# A nanobody against an ABM domain protein

The target is an ABM domain-containing protein from Gammaproteobacteria. Its binding site combines a helical stretch, rich in acidic and hydrophobic side chains, with neighbouring strands and loops.

Target sequence: MIIVKGSFPIKEDEQPDALALVQALASASRGERGCLAYEVYLQADAPRVIMVWQQWSNLDALEIHFGSEHVGAFLDAIPDMIDGDVTSARFDVSSMDGDPIVEEVGEIVPMVLADNIILH

Starting nanobody: QVQLQESGGGLVQAGGSLTLSCAVSGLDLSKYILGWFRQAPGKEREFVAAIISRSGLAYYTDSVKGRFTISRDNAKNTVFLQMNSLKPEDTAVYYCAALPRSKIFYATEEEAYDYWGQGTQVTVSS

A model of the two together, with the target as the first chain:
């Protein structure tokens, strides 16, 4: 099982529209084979930061997701709304017996969504 | 049949500028990440920059950040690397490469790229 966490800092005046885009992405993604969860959160102390929490059954399902048209449509619309660094993290999870067991901290892959975006 | 063709290399003095171009045929760029890699003499090929063609969002290795700008023109199926404030250390063969967007977590890893150009020489004199 793979968990992906993404964080999108949004321009203050774009936050409602960006939230609607992320919710549409989440709705489409929940219909994909191998999507176990796709949840949208606002950061409590900084609600302009939209967080997505994703669970995928395997790497192939996650790769199909990133290649999909609904991710492409999201990538068309979101760049003009971003204000700050977009971050993403991937965790490989080997067990789900009650509490998640993470064998290692997931690899932080550099991913840049604008000139000033940095991934850990 | 997929082809990537770099152009725009040459000789330039330190502090100068060059723009590299990569003409792409046989791919739908909207499904790809386009990257630039470089190989200096006697060194391994290293990641320079990448762009998600559909969004225009970009990533840079630390040594070029603020000096290089990657861009694309999807109507022309072309990717560019604007190189400013060039240093002798930037001397290398520069390669254009293409990676399916599905593999975005591997965008800095040359082994993940499916398609490569033949390279263009950039030489920065002191």
């Amino acid at each position: 099982m793979i968990i992906v966490k993404g964080s999108f800092p949004i321009k203050e005046d774009e936050q409602p529209d960006a939230l609607a885009l992320v919710q549409a992405l989440a709705s489409a993604s929940r219909g994909e084979r191998g999507c176990l969860a796709y949840e949208v959160y606002l950061q409590a102390d900084a609600p302009r930061v939209i967080m997505v929490w994703q669970q995928w059954s395997n790497l192939d399902a996650l790769e199909i997701h990133f290649g999909s048209e609904h991710v492409g449509a999201f990538l068309d619309a979101i760049p003009d709304m971003i204000d700050g660094d977009v971050t993403s993290a991937r965790f490989d999870v080997s067990s789900m017996d009650g509490d998640p067991i993470v064998e290692e901290v997931g690899e932080i892959v550099p991913m840049v969504l604008a000139d000033n975006i940095i991934l850990h | 049949q997929v082809q990537l063709q770099e152009s725009g290399g040459g000789l330039v003095q330190a502090g100068g500028s060059l723009t590299l171009s990569c003409a792409v045929s046989g791919l739908d760029l909207s499904k790809y990440i386009l990257g630039w890699f470089r190989q200096a003499p006697g060194k391994e090929r290293e990641f320079v920059a990448a762009i998600i063609s559909r969004s225009g969002l970009a990533y840079y290795t630390d040594s070029v950040k603020g000096r290089f700008t990657i861009s694309r023109d999807n109507a022309k199926n072309t990717v560019f690397l604007q190189m400013n404030s060039l240093k002798p250390e930037d001397t290398a063969v520069y390669y254009c490469a293409a990676l399916p967007r599905s593999k975005i977590f591997y965008a800095t890893e040359e082994e993940a790229y499916d398609y490569w150009g033949q390279g263009t020489q950039v030489t920065v004199s002191s």

All structures and outcomes here are computed predictions, with no experimental check. Residues are numbered sequentially along each chain, not by an antibody scheme. Each trial alters the best design so far, called the template.

## The CDR2 and CDR3 loops

Trial 1 changes the binder's Ser53 to Gly, and the variant underperforms the template in silico. No reliable binding mode is predicted. This CDR2 serine has no stable contact with the target, so contacts do not explain the result; glycine may loosen the loop.

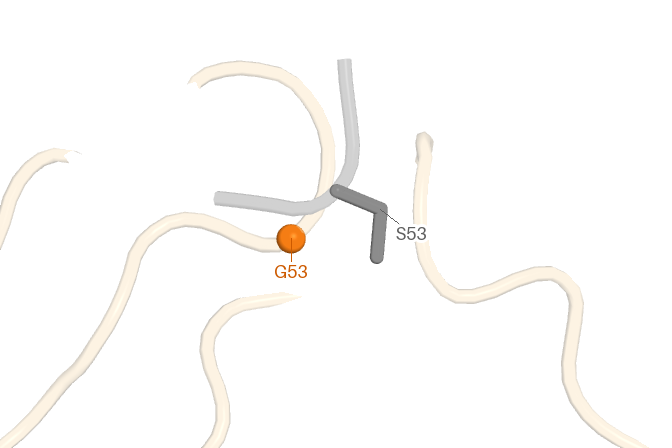
Ser53 to Gly, with the old side chain gray and the new residue orange; target residues, blue in the close-ups, are too distant to appear here. Each close-up shows one of several predicted models, with close polar atoms joined by dashes; the description keeps to bonds found in a majority of the models.

Trial 2 combines Arg101 to His with Lys103 to Trp in CDR3 and underperforms by a wide margin. In the template, Arg101 hydrogen-bonds to the target backbone at Phe66, Gly67 and Ser68, while Lys103 forms a salt bridge with the target's Glu63. Histidine lacks arginine's reach and tryptophan lacks lysine's charge, so either could explain why the complex becomes uncertain.

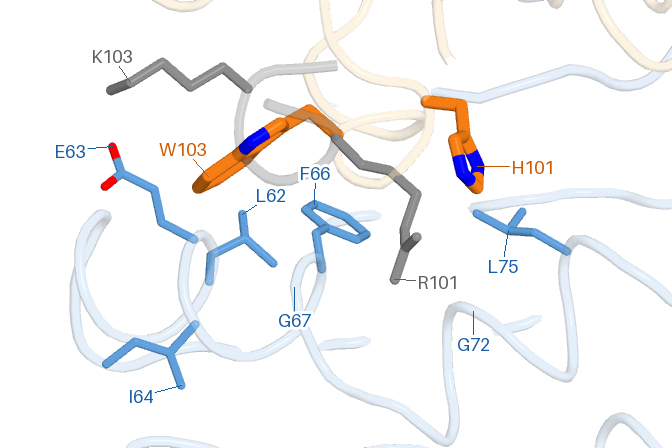
Arg101 to His and Lys103 to Trp, near the target's Glu63, Phe66 and Gly67.

In trial 3, Ser55 to Asn, Leu57 to Ile and Tyr106 to His together perform far below the template. Originally, Ser55 rests against the target's Leu75, Leu57 against its Pro79 and Leu113, and Tyr106 hydrogen-bonds to its Arg90. The variant cannot be placed with confidence, and no single substitution can be blamed.

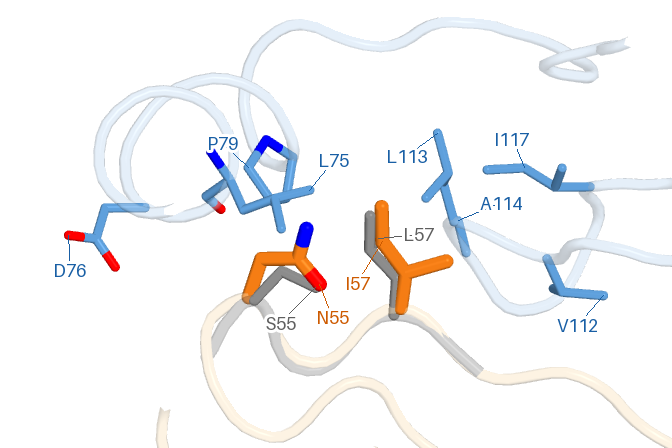
Ser55 to Asn and Leu57 to Ile, overlaid on the template's pose near the target's Leu75, Pro79 and Leu113.

Trial 4 pairs Arg54 to His with Arg101 to Leu, and it underperforms heavily. The template's Arg54 forms salt bridges with the target's Glu69 and Asp76 and hydrogen-bonds to its Gly72 backbone. Replacing both arginines removes long, positive hydrogen-bond donors from an acidic surface, a plausible reason that no dependable pose emerges.

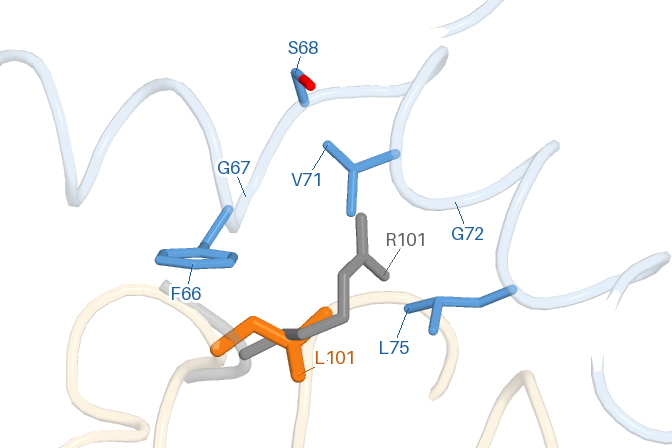
Arg101 to Leu, overlaid on the template's pose beside the target's Phe66, Gly67 and Ser68.

## CDR2 beside the target's Leu75

Trial 5, Ser55 to Thr, falls far short of the template. Threonine adds only a methyl group, yet the predicted placement becomes unreliable. A branch so near the backbone may crowd the target's Leu75 or restrict the loop.

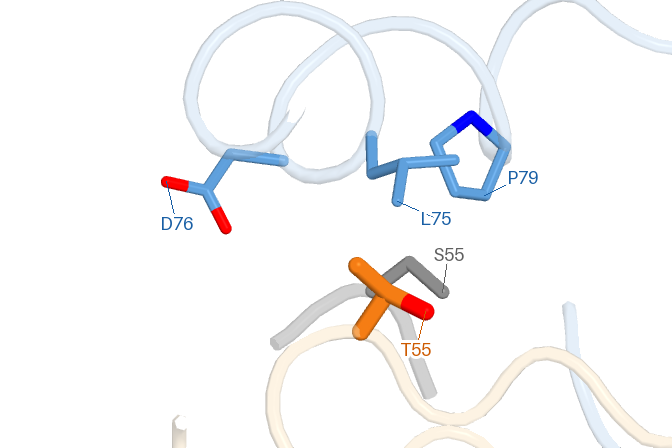
Ser55 to Thr, near the target's Leu75, Asp76 and Pro79.

Trial 6, Ser55 to Gly, greatly outperforms the template in silico and replaces it. Glycine only grazes the target's Asp76 and Pro79, but the nanobody shifts. Its Ser53 now lies against the target's Leu75 and hydrogen-bonds to that residue's backbone. The binder's Arg54 gains a hydrogen bond from its own backbone to Asp76, while giving up Glu69 and Gly72. Removing the side chain probably lets the loop settle more favorably against the helix.

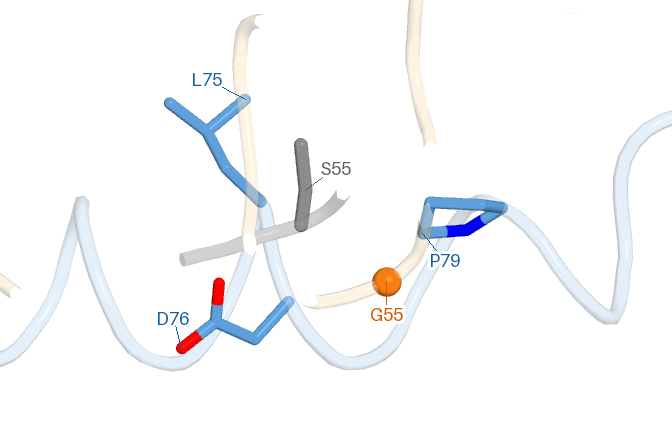
Ser55 to Gly, near the target's Leu75, Asp76 and Pro79.

## Around the target's Phe66

Trial 7 makes Leu57 to Ile and Phe105 to Gly, and the result substantially underperforms. The binder's Leu57 has only glancing contacts in this template, whereas its Phe105 sits against the target's Val4, Phe66 and Arg90. Losing that ring is the likelier reason no trustworthy pose remains, although the substitutions are not tested separately.

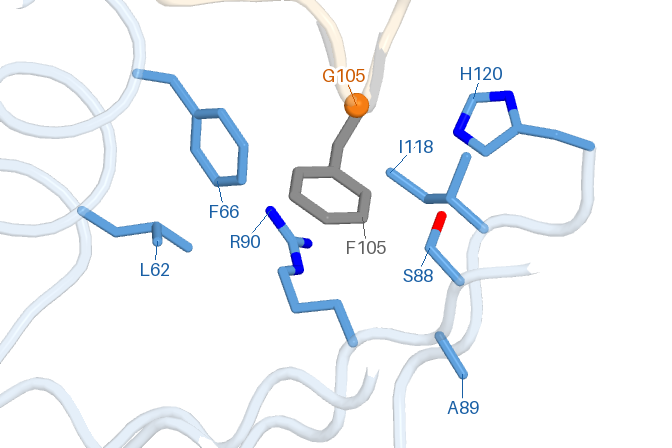
Phe105 to Gly, overlaid on the template's pose near the target's Phe66, Ser88, Ala89 and Arg90.

With Lys31 to Arg, Ile104 to Leu and Ala107 to Met, trial 8 outperforms the template, and all three are carried forward. The pose moves, but these positions keep their roles. Arg31 in CDR1 brushes the target's Glu69 as lysine does, Leu104 takes over the contact with its Phe66, and position 107 still has no persistent partner. The contacts do not reveal which substitution helps.

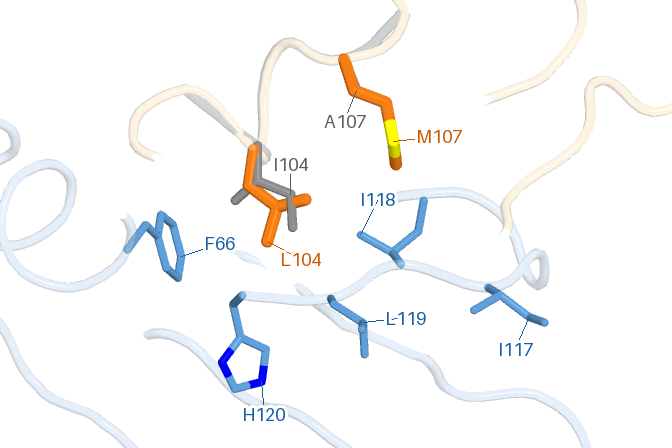
Ile104 to Leu and Ala107 to Met, with the target's Phe66 and Ile117 to His120.

Trial 9 changes Leu104 to Pro and underperforms. Proline still meets the target's Phe66, and in the shifted pose the binder's Arg101 gains contact with Gly67. However, the binder's Lys103 loses its salt bridge to Glu63. Proline's constrained backbone may pull this neighbour out of position.

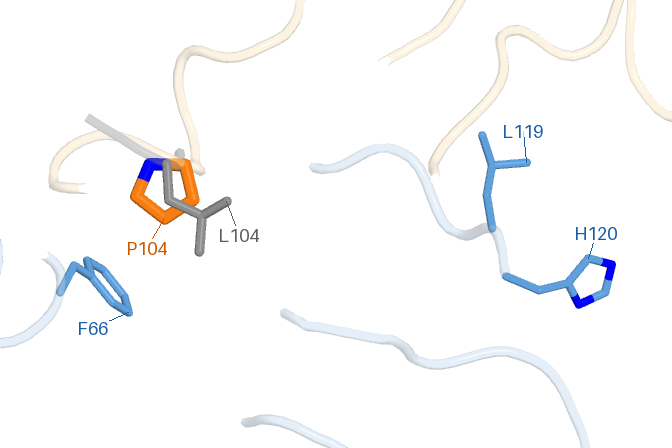
Leu104 to Pro, near the target's Phe66, Leu119 and His120.

## From the target's Glu63 to Asp76

Arg54 to Pro, Gly55 to Asn and Ser102 to Ala make up trial 10, which also underperforms. Pro54 stays against the target's Asp76 but, lacking an amide hydrogen, cannot keep arginine's backbone hydrogen bond. Asn55 adds a hydrogen bond to the Asp76 backbone, and Ala102 touches the target's Glu63 as serine does. The lost bond may outweigh the new one, though the individual effects are unresolved.

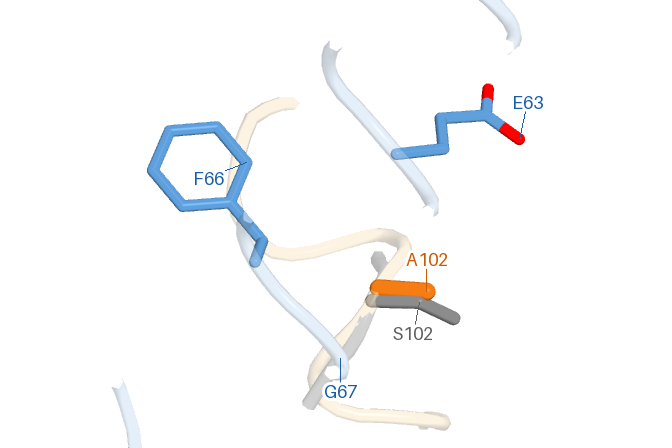
Ser102 to Ala, near the target's Glu63, Phe66 and Gly67.

In trial 11, Ser53 to Tyr with Arg101 to Tyr underperforms severely. Both original residues hydrogen-bond to the target backbone, Ser53 at Leu75 and Arg101 from Phe66 to Ser68. Bulky rings are unlikely to reproduce either geometry, and the binding mode becomes uncertain.

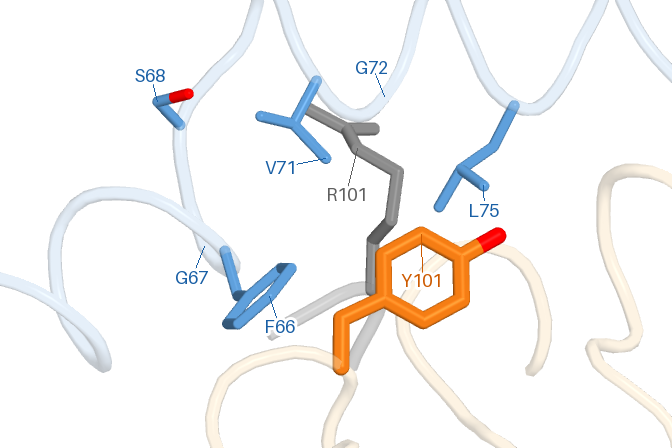
Arg101 to Tyr, beside the target's Phe66, Gly67, Ser68 and Leu75.

## Polar contacts across the site

Trial 12, Tyr106 to Glu with Ala112 to Asp, outperforms the template and becomes the new one. Tyrosine's hydrogen bond to the target's Arg90 gives way to a salt bridge, although Glu106 also lies near the target's like-charged Glu63. The binder's position 112 has no lasting contact before or after. The salt bridge is a likely source of the gain, but Asp112 may contribute indirectly.

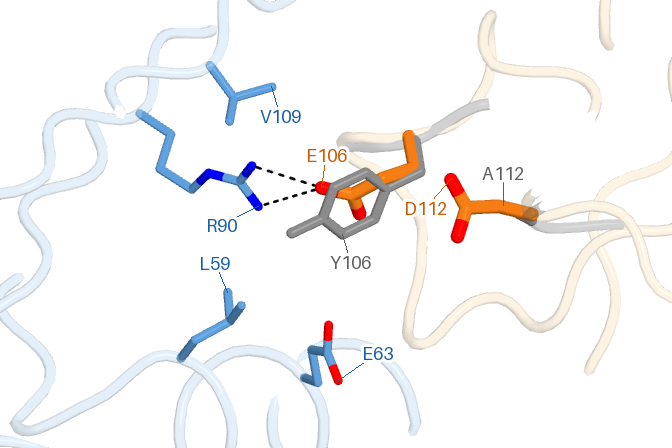
Tyr106 to Glu and Ala112 to Asp, with the target's Leu59, Glu63 and Arg90.

Trial 13 makes Arg101 to Leu alone, and it underperforms the template. Leucine leans on the target's Leu75 but cannot hydrogen-bond to the backbone from Phe66 to Ser68. The binder's Arg31 picks up the Gly67 backbone, and its Ser53 trades Leu75 for a hydrogen bond to Asp76. These new contacts apparently do not make up for those lost.

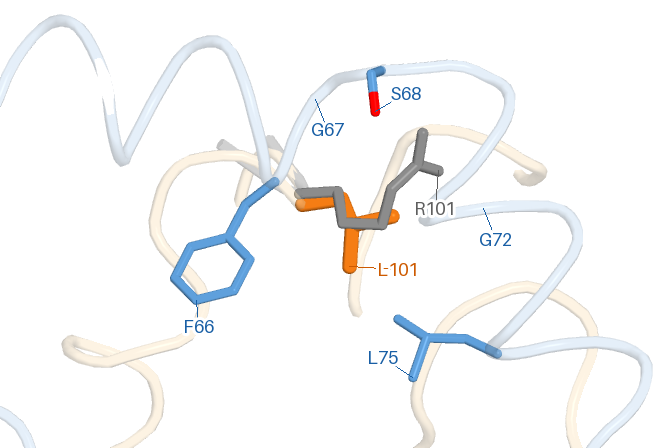
Arg101 to Leu, near the target's Phe66, Gly67, Ser68 and Leu75.

Trial 14 joins Tyr59 to Asn, Arg101 to Tyr and Ser102 to Glu, and it underperforms by a large margin. The template's Tyr59 only skims the target's Ala114. More likely causes are the loss of Arg101's hydrogen bonds and a new negative charge where Ser102 meets the target's Glu63, but the pose is too uncertain to tell.

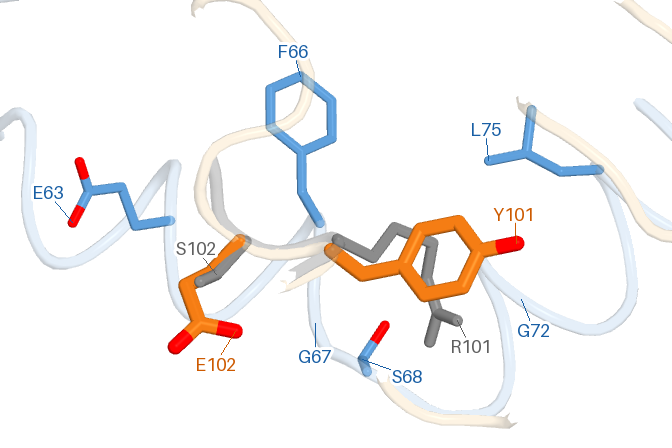
Arg101 to Tyr and Ser102 to Glu, overlaid on the template's pose near the target's Glu63, Phe66 and Gly67.

Trial 15, with Arg54 to Gly, Ala58 to Leu and Leu99 to Gly, underperforms in silico. Gly54 keeps the backbone hydrogen bond to the target's Asp76 but loses arginine's packing and salt bridge there. The nanobody shifts, and its Ser53 leaves the target's Leu75. Binder positions 58 and 99 make no consistent target contact either way, though they could affect loop shape.

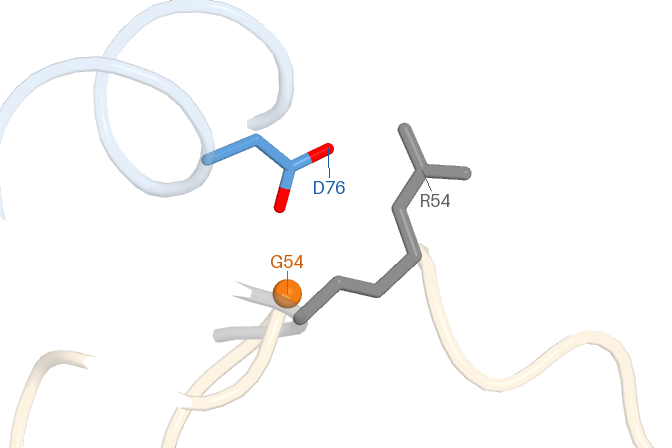
Arg54 to Gly, beside the target's Asp76.

## What the target wants from a binder

The best design comes from trial 12 and carries Lys31 to Arg, Ser55 to Gly, Ile104 to Leu, Tyr106 to Glu, Ala107 to Met and Ala112 to Asp. It far outperforms the starting nanobody in silico, with a confidently predicted interface.

Final nanobody: QVQLQESGGGLVQAGGSLTLSCAVSGLDLSRYILGWFRQAPGKEREFVAAIISRGGLAYYTDSVKGRFTISRDNAKNTVFLQMNSLKPEDTAVYYCAALPRSKLFEMTEEEDYDYWGQGTQVTVSS

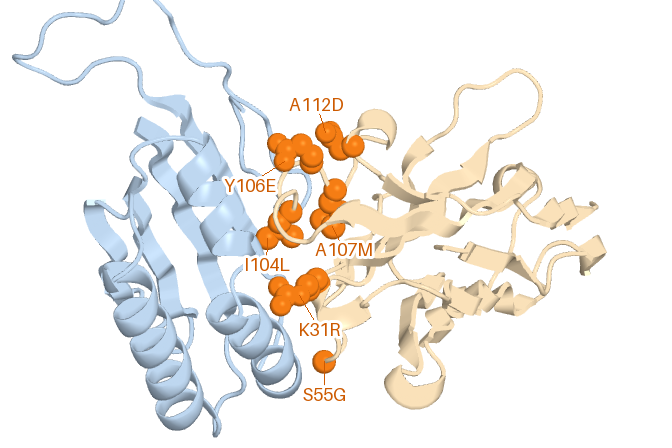
The final complex, with the target pale blue, the binder pale orange and side chains that differ from the start as orange spheres.

The predictions favor positive side chains facing the target's acidic helical surface: the binder's Arg31 pairs with Glu69, Arg54 with Asp76 and Lys103 with Glu63. They also favor a long hydrogen-bond donor, Arg101, against the target backbone from Phe66 to Ser68. Opposite the target's Arg90, the preferred design places an acidic residue, Glu106.

The modelled hydrophobic contact centres on the target's Phe66, covered by the binder's Leu104 and aromatic Phe105, whose ring also reaches Val4, Ser88 to Arg90 and Met111. In CDR2, the predictions favor glycine at 55 and a small polar serine at 53 beside the target's Leu75, with Leu57 against its Pro79.

On their own, glycine at binder position 53, threonine at 55, leucine at 101 and proline at 104 are all disfavored. Replacing Arg54, Lys103 or Phe105, or putting a ring at 101, also looks best avoided, though that evidence comes only from combined substitutions.